Designing a nanobody against an Alicyclobacillus 3D domain-containing protein

The target was a 3D domain-containing protein from Alicyclobacillus, possibly a single domain of it.

Target sequence: MQKESDSSADLEPLGHFTVTAYALTVQSTGKSPGMPGFGITASGSHAHVGRTVAVDPTVIPIGSLIFIDLPGVGWRLAEDTGGAIKGHHIDLLLPSDSKALKFGIKHGVKVYTMSR

Starting nanobody, numbered sequentially along the chain: QVQLQESGGGLVQAGGSLRLSCAASGSISSLNFVGWYRQAPGKLRELVAAIFRSGRTIYADSVKGRFTISRDNAKNTVYLQMNSLKAEDTAVYYCNAVSYQNGIFEQYWGQGTQVTVSS

Co-folded model of the target and the binder:
């Protein structure tokens, strides 16, 4: 018997998020290079600029591939958390504190997750 | 593992049309997402249009009704038909592909093709 599967949406909207930014610095993380746990995400992976974001895992499960509808951002992997990152809040990993400060805070950002 | 090569850019008068092509070195039918981005001078790169493995398409609001993305799996090529071009469409256009399988995220970019719309 042939099994048909309905295509689910390729992207499911997650709603509107506040997006902030951080860097792997003592100012942002409380850890310096060489300290235990420096650069290690909540998932146990090494953090990577251009890939890693911190999320509230009750809203966006760790391991989710998401599309952040902001110029210069796009696809990111939800692999980290933070004490201040709760609800509809995403913290974007950038290369430096100065770039994170320049990024600022973006409100009302549409975010999607890739189905399956 | 996937190499992307854009072509079809050039100079065109406002109101005109261009068709961009993105040829892939591997099968595009296995990619979760193939998209066109653009980056104007002094601006950040933004998504213009995309086609998913399912064939579903999405468009930026600024191009809806004017641009059409399509896919030819046999030729491993994705096309962007751009009609009613405006000066604001002037940018380098990049092809992008994404796969996410078995927890492995991979993202591929082409080198870009320049589109210049003269008024």
């Amino acid at each position: 018997m042939q099994k048909e599967s309905d295509s689910s949406a390729d992207l499911e909207p997650l709603g509107h998020f506040t997006v902030t930014a951080y860097a792997l610095t003592v100012q942002s993380t409380g850890k310096s290079p060489g300290m235990p746990g420096f650069g290690i995400t909540a998932s146990g992976s090494h953090a990577h600029v251009g890939r890693t974001v911190a999320v509230d895992p009750t809203v966006i499960p760790i391991g989710s591939l998401i599309f952040i509808d902001l110029p210069g951002v796009g696809w990111r992997l939800a692999e980290d958390t933070g004490g201040a990152i709760k609800g509809h809040h995403i913290d974007l990993l950038l290369p430096s504190d100065s770039k994170a400060l320049k990024f600022g805070i973006k409100h009302g950002v549409k975010v999607y997750t890739m189905s399956r | 593992q996937v190499q992307l090569q854009e072509s079809g850019g050039g100079l065109v008068q406002a109101g005109g049309s261009l068709r961009l092509s993105c040829a892939a070195s591997g099968s595009i039918s296995s990619l979760n997402f193939v998209g066109w981005y653009r980056q104007a001078p002094g601006k950040l790169r933004e998504l213009v249009a995309a086609i998913f493995r399912s064939g579903r398409t999405i468009y930026a609001d600024s191009v809806k009704g004017r641009f059409t993305i399509s896919r030819d799996n046999a030729k491993n090529t994705v096309y962007l038909q751009m009609n009613s071009l405006k000066a604001e469409d002037t940018a380098v256009y990049y092809c992008n592909a994404v796969s996410y399988q078995n927890g492995i995220f991979e993202q591929y970019w082409g080198q870009g093709t320049q589109v210049t719309v003269s008024s």

Every structure and binding effect described here is a computational prediction, not a measurement.

The first candidate carried Asn96Thr in CDR3, which was predicted to be severely damaging. The nanobody's Asn96 had only grazed the target's Trp75, yet with threonine the complex could not be modelled reliably. So faint a contact did not explain the result; the asparagine may instead have helped hold the loop in shape.

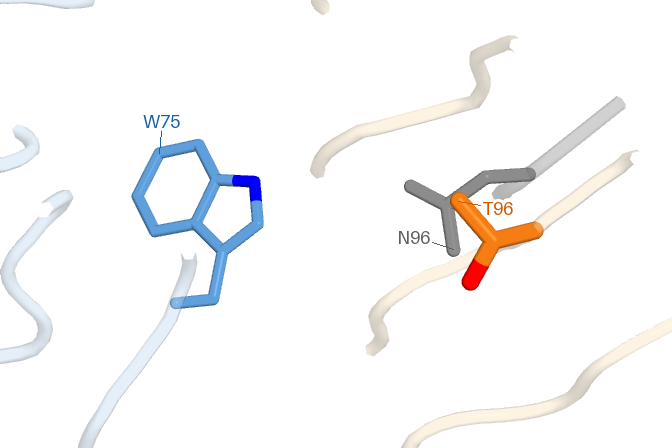
Asn96Thr beside the target's Trp75, with the old side chain in gray, the new one in orange and the target in blue. Here and below, any dashes link polar atoms that lie close in one sampled model; the discussion ignores those that don't recur across predictions.

Phe105Lys, also in CDR3, was expected to hurt binding badly. The phenylalanine had rested against the target's Arg51, Leu65 and Trp75, and lysine left no dependable binding arrangement. A positive charge was probably a poor match for a largely nonpolar patch bordered by an arginine.

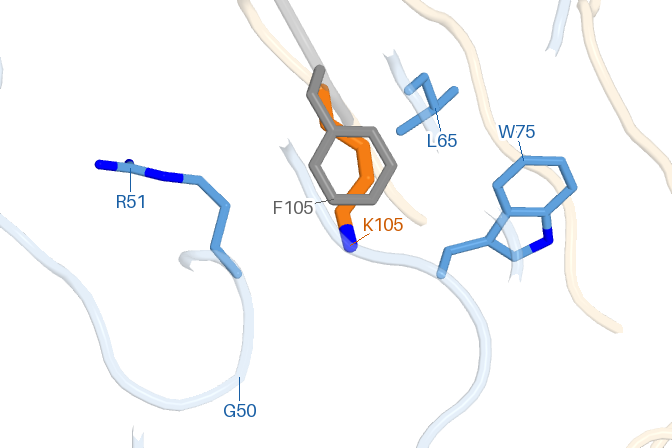
Phe105Lys with the target's Gly50, Arg51, Leu65 and Trp75.

In CDR1, Asn32Gly was predicted to diminish binding. Asparagine had packed against the target's Met114, which glycine hardly reached, and the salt bridge from the nanobody's Arg56 to the target's Asp10 disappeared too. Removing the side chain likely cost some packing and may have loosened the loop.

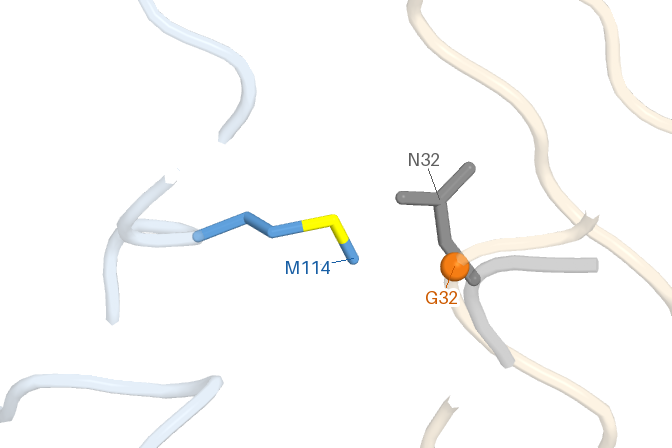
Asn32Gly next to the target's Met114.

The next candidate, Phe52Tyr in CDR2, was expected to hurt. Both rings lay against the target's Asp10 and Leu11, so the contacts offered no clear reason. The added hydroxyl may have been awkward to accommodate without a hydrogen-bond partner.

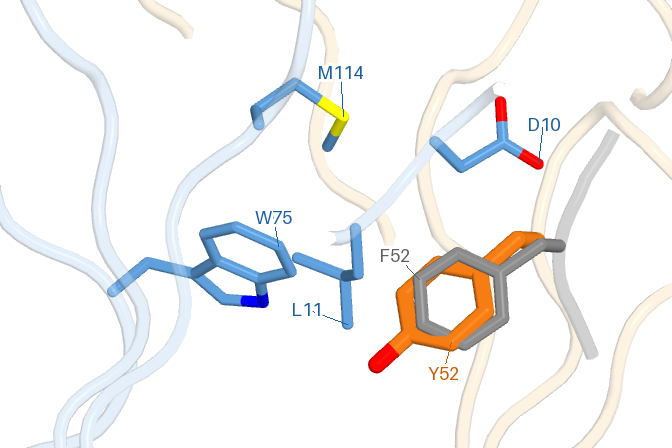
Phe52Tyr among the target's Asp10, Leu11, Trp75 and Met114.

Asn96Leu was predicted to diminish binding sharply. Leucine is close to asparagine in size and might have suited the nearby ring of the target's Trp75, but no credible complex emerged. This suggested that the position needed something of asparagine's polar amide as well as its size.

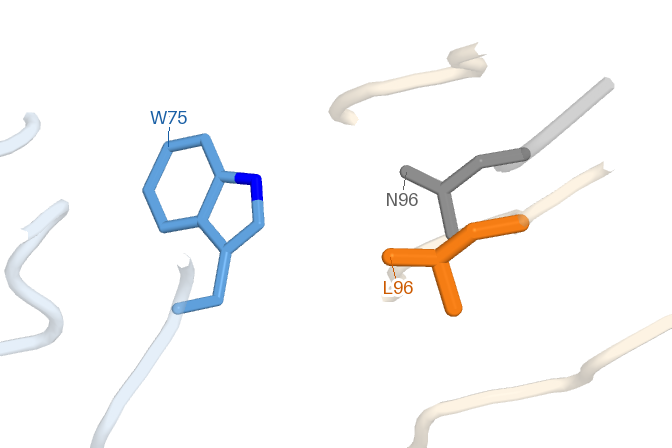
Asn96Leu near the target's Trp75.

A damaging effect was predicted for Tyr100Val in CDR3. The tyrosine had hydrogen-bonded to the backbone of the target's Gly63 while leaning on its Leu65 and Leu77. Valine kept only a glancing contact with Leu65, and the nanobody shifted on the target. The short side chain apparently could not replace the ring's reach or its hydrogen bond.

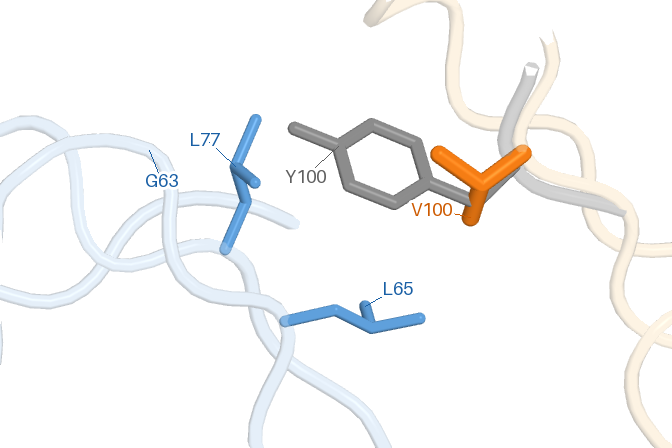
Tyr100Val with the target's Gly63, Leu65 and Leu77.

Arg56Lys in CDR2 was predicted to be tolerated, with little change either way, and it was not carried forward. Arginine's salt bridge to the target's Asp10 gave way to lysine packing against the target's Asp6. That particular bridge therefore seemed dispensable, at least with another long, positive side chain beside this acidic loop.

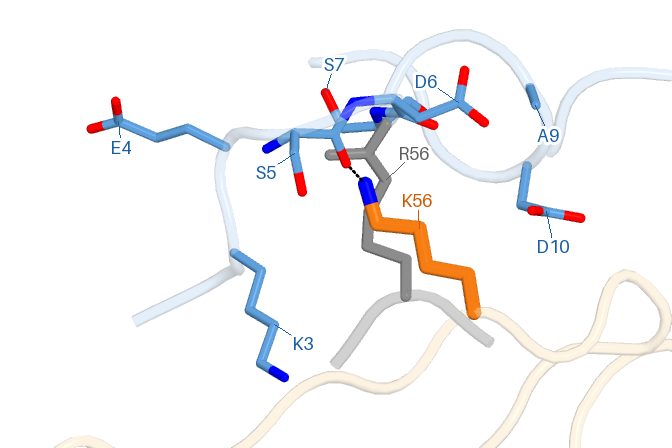
Arg56Lys alongside the target's Lys3 to Ser7, Ala9 and Asp10.

Back in CDR1, Phe33Leu was expected to hurt binding. Leucine still sat against the target's Trp75, as phenylalanine had, although the nanobody's Arg56 lost its bridge to the target's Asp10. A smaller, nonaromatic side chain plausibly covered the tryptophan less well.

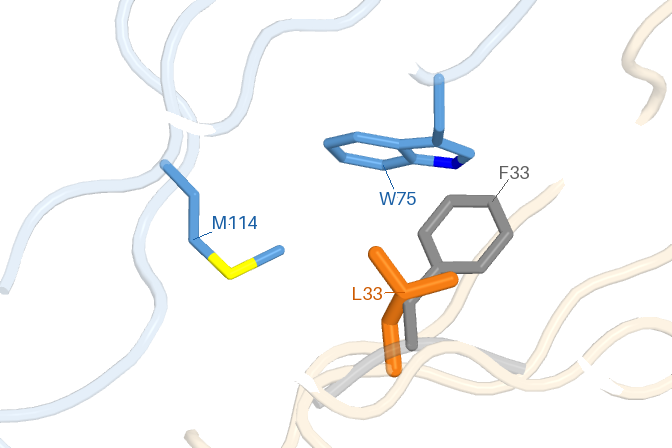
Phe33Leu with the target's Trp75 and Met114.

Phe105Ile was predicted to be highly damaging. Where phenylalanine had spanned the target's Arg51, Leu65 and Trp75, isoleucine gave no trustworthy placement of the nanobody. Being nonpolar was evidently not enough, perhaps because a side chain that branches near the backbone could not extend over this patch.

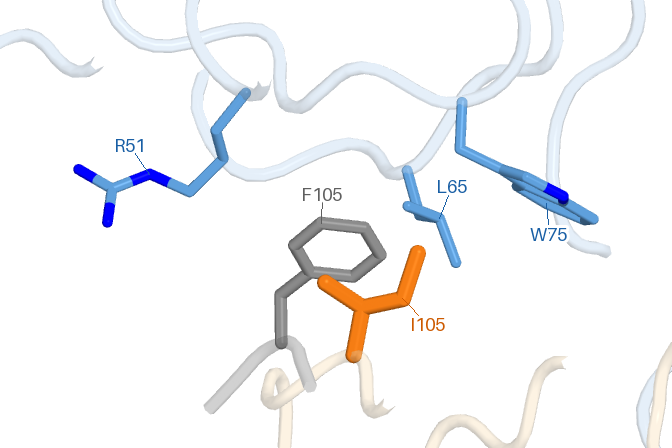
Phe105Ile facing the target's Arg51, Leu65 and Trp75.

With Ser54Asn in CDR2, binding was predicted to diminish. Serine had hydrogen-bonded to the target's Asp10, whereas asparagine bonded to the backbone of the target's Ser8, and the neighbouring Arg56 of the nanobody also let go of Asp10. The small hydroxyl seemed better placed to hold that aspartate than the longer amide.

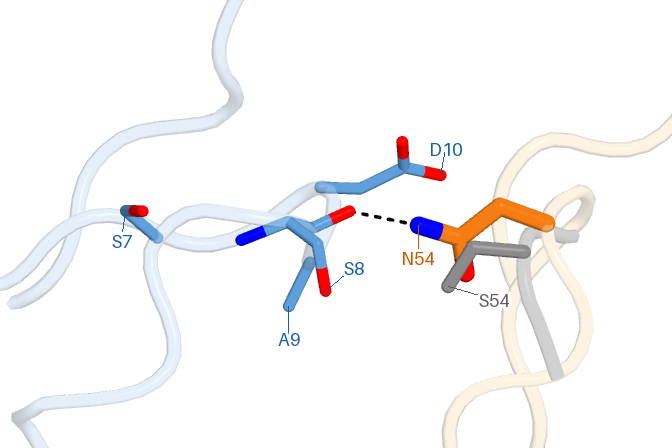
Ser54Asn beside the target's Ser7, Ser8, Ala9 and Asp10.

Phe105Met was expected to leave binding about the same, and the parent sequence kept its phenylalanine. Methionine retained the packing on the target's Leu65 and Trp75 and traded its Arg51 for its Leu77. Long, unbranched and uncharged, it could probably mould itself to the surface that the ring had covered.

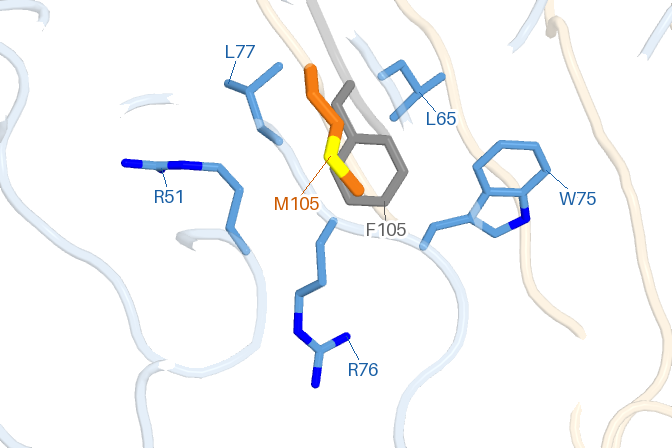
Phe105Met among the target's Arg51, Leu65, Trp75, Arg76 and Leu77.

Gln107Glu in CDR3 was predicted to be advantageous, and this candidate became the parent sequence. Glutamine had just brushed the target's Trp75, and glutamate brushed both that residue and the target's Gly50. Nearby, the target's Leu77 now packed against the nanobody's Phe105 instead of its Tyr100. These small changes did not account for the gain. The negative charge may have suited the neighbourhood of the target's Arg51, but no salt bridge was seen.

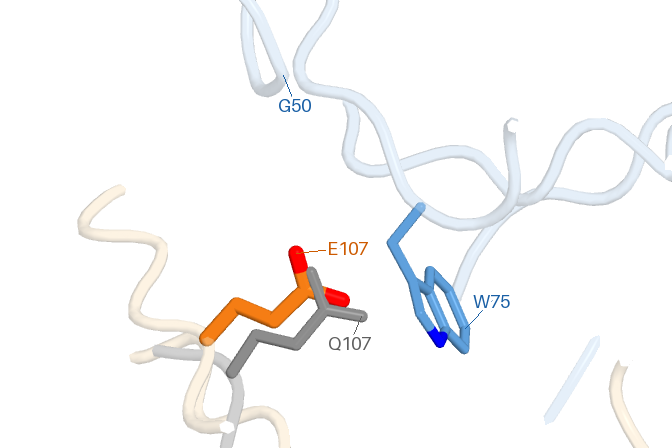
Gln107Glu near the target's Gly50 and Trp75.

On the new parent sequence, Phe105Leu was expected to hurt greatly. Leucine kept the target's Arg51 and Leu65 but lost its Trp75 and Leu77, and the nanobody moved. Its Phe52 picked up the target's Met114 and its Tyr100 regained Leu77, without making up the difference. Like isoleucine, leucine was probably too short and branched to cover the patch.

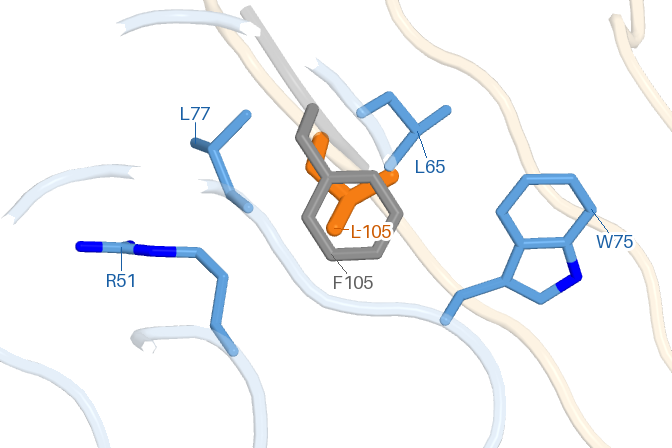
Phe105Leu with the target's Arg51, Leu65, Trp75 and Leu77.

Tyr100Ile was predicted to diminish binding steeply. Tyrosine had supplied a hydrogen bond to the target's Gly63 backbone and packing on its Leu65; with isoleucine, the docking became uncertain altogether. Together with valine, this suggested that a branched aliphatic group could not stand in for the ring and hydroxyl, though it did not show which of the two mattered more.

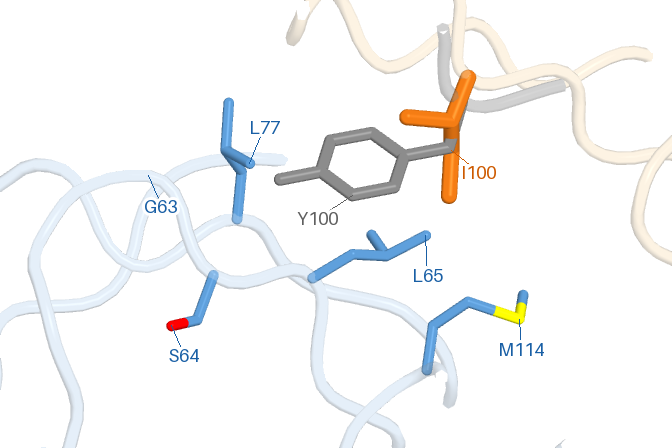
Tyr100Ile laid onto the parent sequence's pose, with the target's Gly63, Ser64, Leu65, Leu77 and Met114.

For Phe52Asn, the predicted effect was damaging. Asparagine made a hydrogen bond to the target's Asp10 but gave up the ring's packing on Asp10 and Leu11. The nanobody resettled, bringing its Phe33, Leu44 and Ile58 against the target's Met114, Gly72 and Leu11 respectively, while its Phe105 left the target's Leu77. Since tyrosine had also fared worse, this spot appeared to prefer a wholly nonpolar ring.

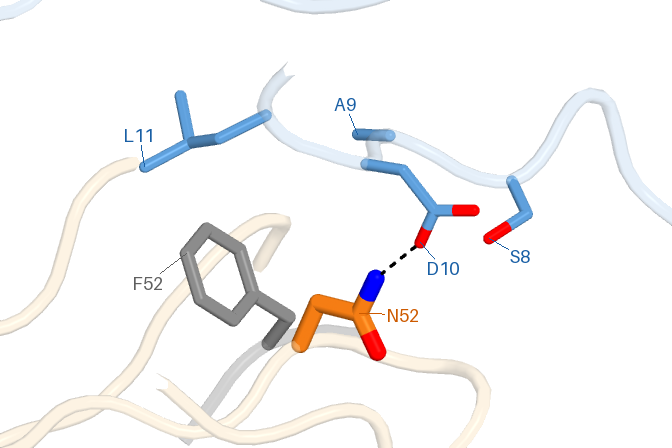
Phe52Asn beside the target's Ser8, Ala9, Asp10 and Leu11.

Phe105Val was expected to hurt binding severely. The ring had covered the target's Arg51, Leu65, Trp75 and Leu77, and valine produced no convincing complex. This fitted the inference that the position needed reach as well as nonpolar character.

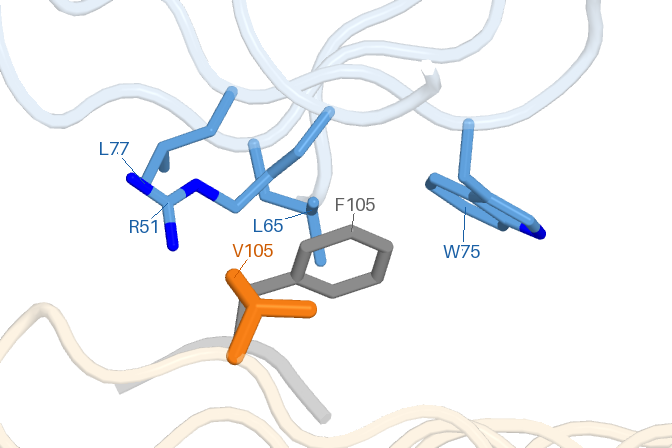
Phe105Val facing the target's Arg51, Leu65, Trp75 and Leu77.

Asn96His was predicted to be very damaging. Histidine can form hydrogen bonds, but putting it in place of the asparagine that skimmed the target's Trp75 again left the binding arrangement unresolved. With threonine, leucine and histidine all faring so poorly, asparagine's particular shape and polarity may have supported CDR3 from within. The interface contacts could not confirm this.

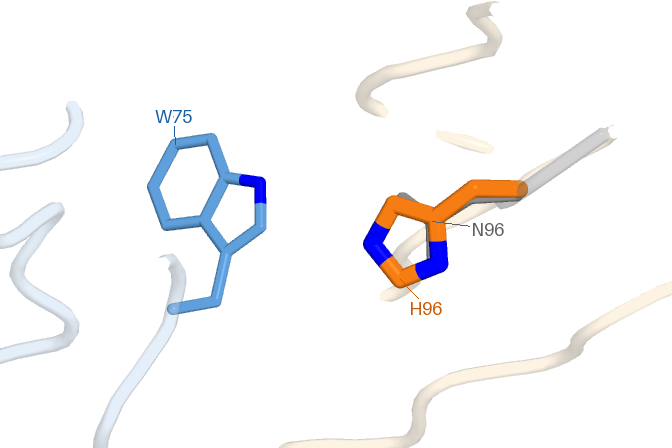
Asn96His laid onto the parent sequence's pose, near the target's Trp75.

Phe33Trp was predicted to boost binding, and the substitution was kept. Tryptophan preserved the packing on the target's Trp75 and extended it to the target's Phe67. Leucine had hurt here and the larger ring helped, which suggested that this aromatic patch rewarded a broad, flat partner.

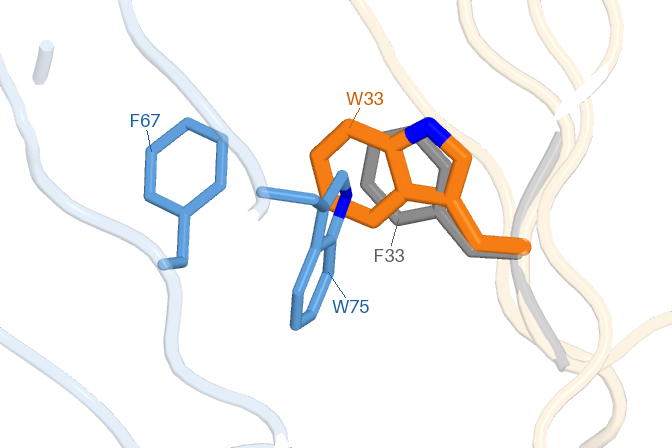
Phe33Trp against the target's Phe67 and Trp75.

The best design overall was therefore Phe33Trp + Gln107Glu. It had a confidently modelled interface and was predicted to bind far better than the starting nanobody.

Final sequence: QVQLQESGGGLVQAGGSLRLSCAASGSISSLNWVGWYRQAPGKLRELVAAIFRSGRTIYADSVKGRFTISRDNAKNTVYLQMNSLKAEDTAVYYCNAVSYQNGIFEEYWGQGTQVTVSS

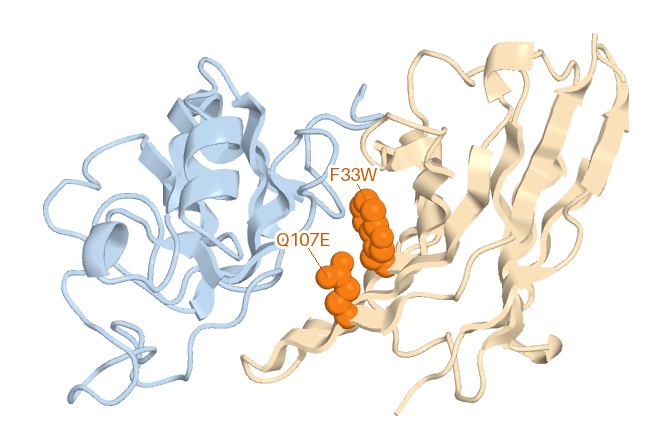
The final complex, with the target in pale blue, the nanobody in pale orange and the Phe33Trp and Gln107Glu side chains as orange spheres.

For this target, the predictions favored broad nonpolar coverage of the strand surface formed by its Leu65, Phe67, Trp75 and Leu77. On the nanobody, that meant tryptophan at 33, the untested Val98 against the target's Trp75, and phenylalanine at 105, where methionine was the only tolerated alternative tried. Tyr100 added packing and a hydrogen bond to the target's Gly63 backbone. The framework residues Leu44 and Arg45, also untested, met the target's Pro71 and Gly72.

Around that core, the predictions favored the nanobody's Asn32 against the target's Met114, a plain phenyl ring at 52 against the target's Asp10 and Leu11, and a small hydroxyl at 54 to bond with Asp10. Position 56 accepted arginine or lysine, and in the final model its arginine met the target's Ser5 and Ala9 with no salt bridge. Asn96 and Glu107 were both preferred despite making little direct contact. The changes to avoid were branched aliphatic side chains at 33, 100 or 105, lysine at 105, polar groups at 52, glycine at 32, asparagine at 54, and replacing Asn96.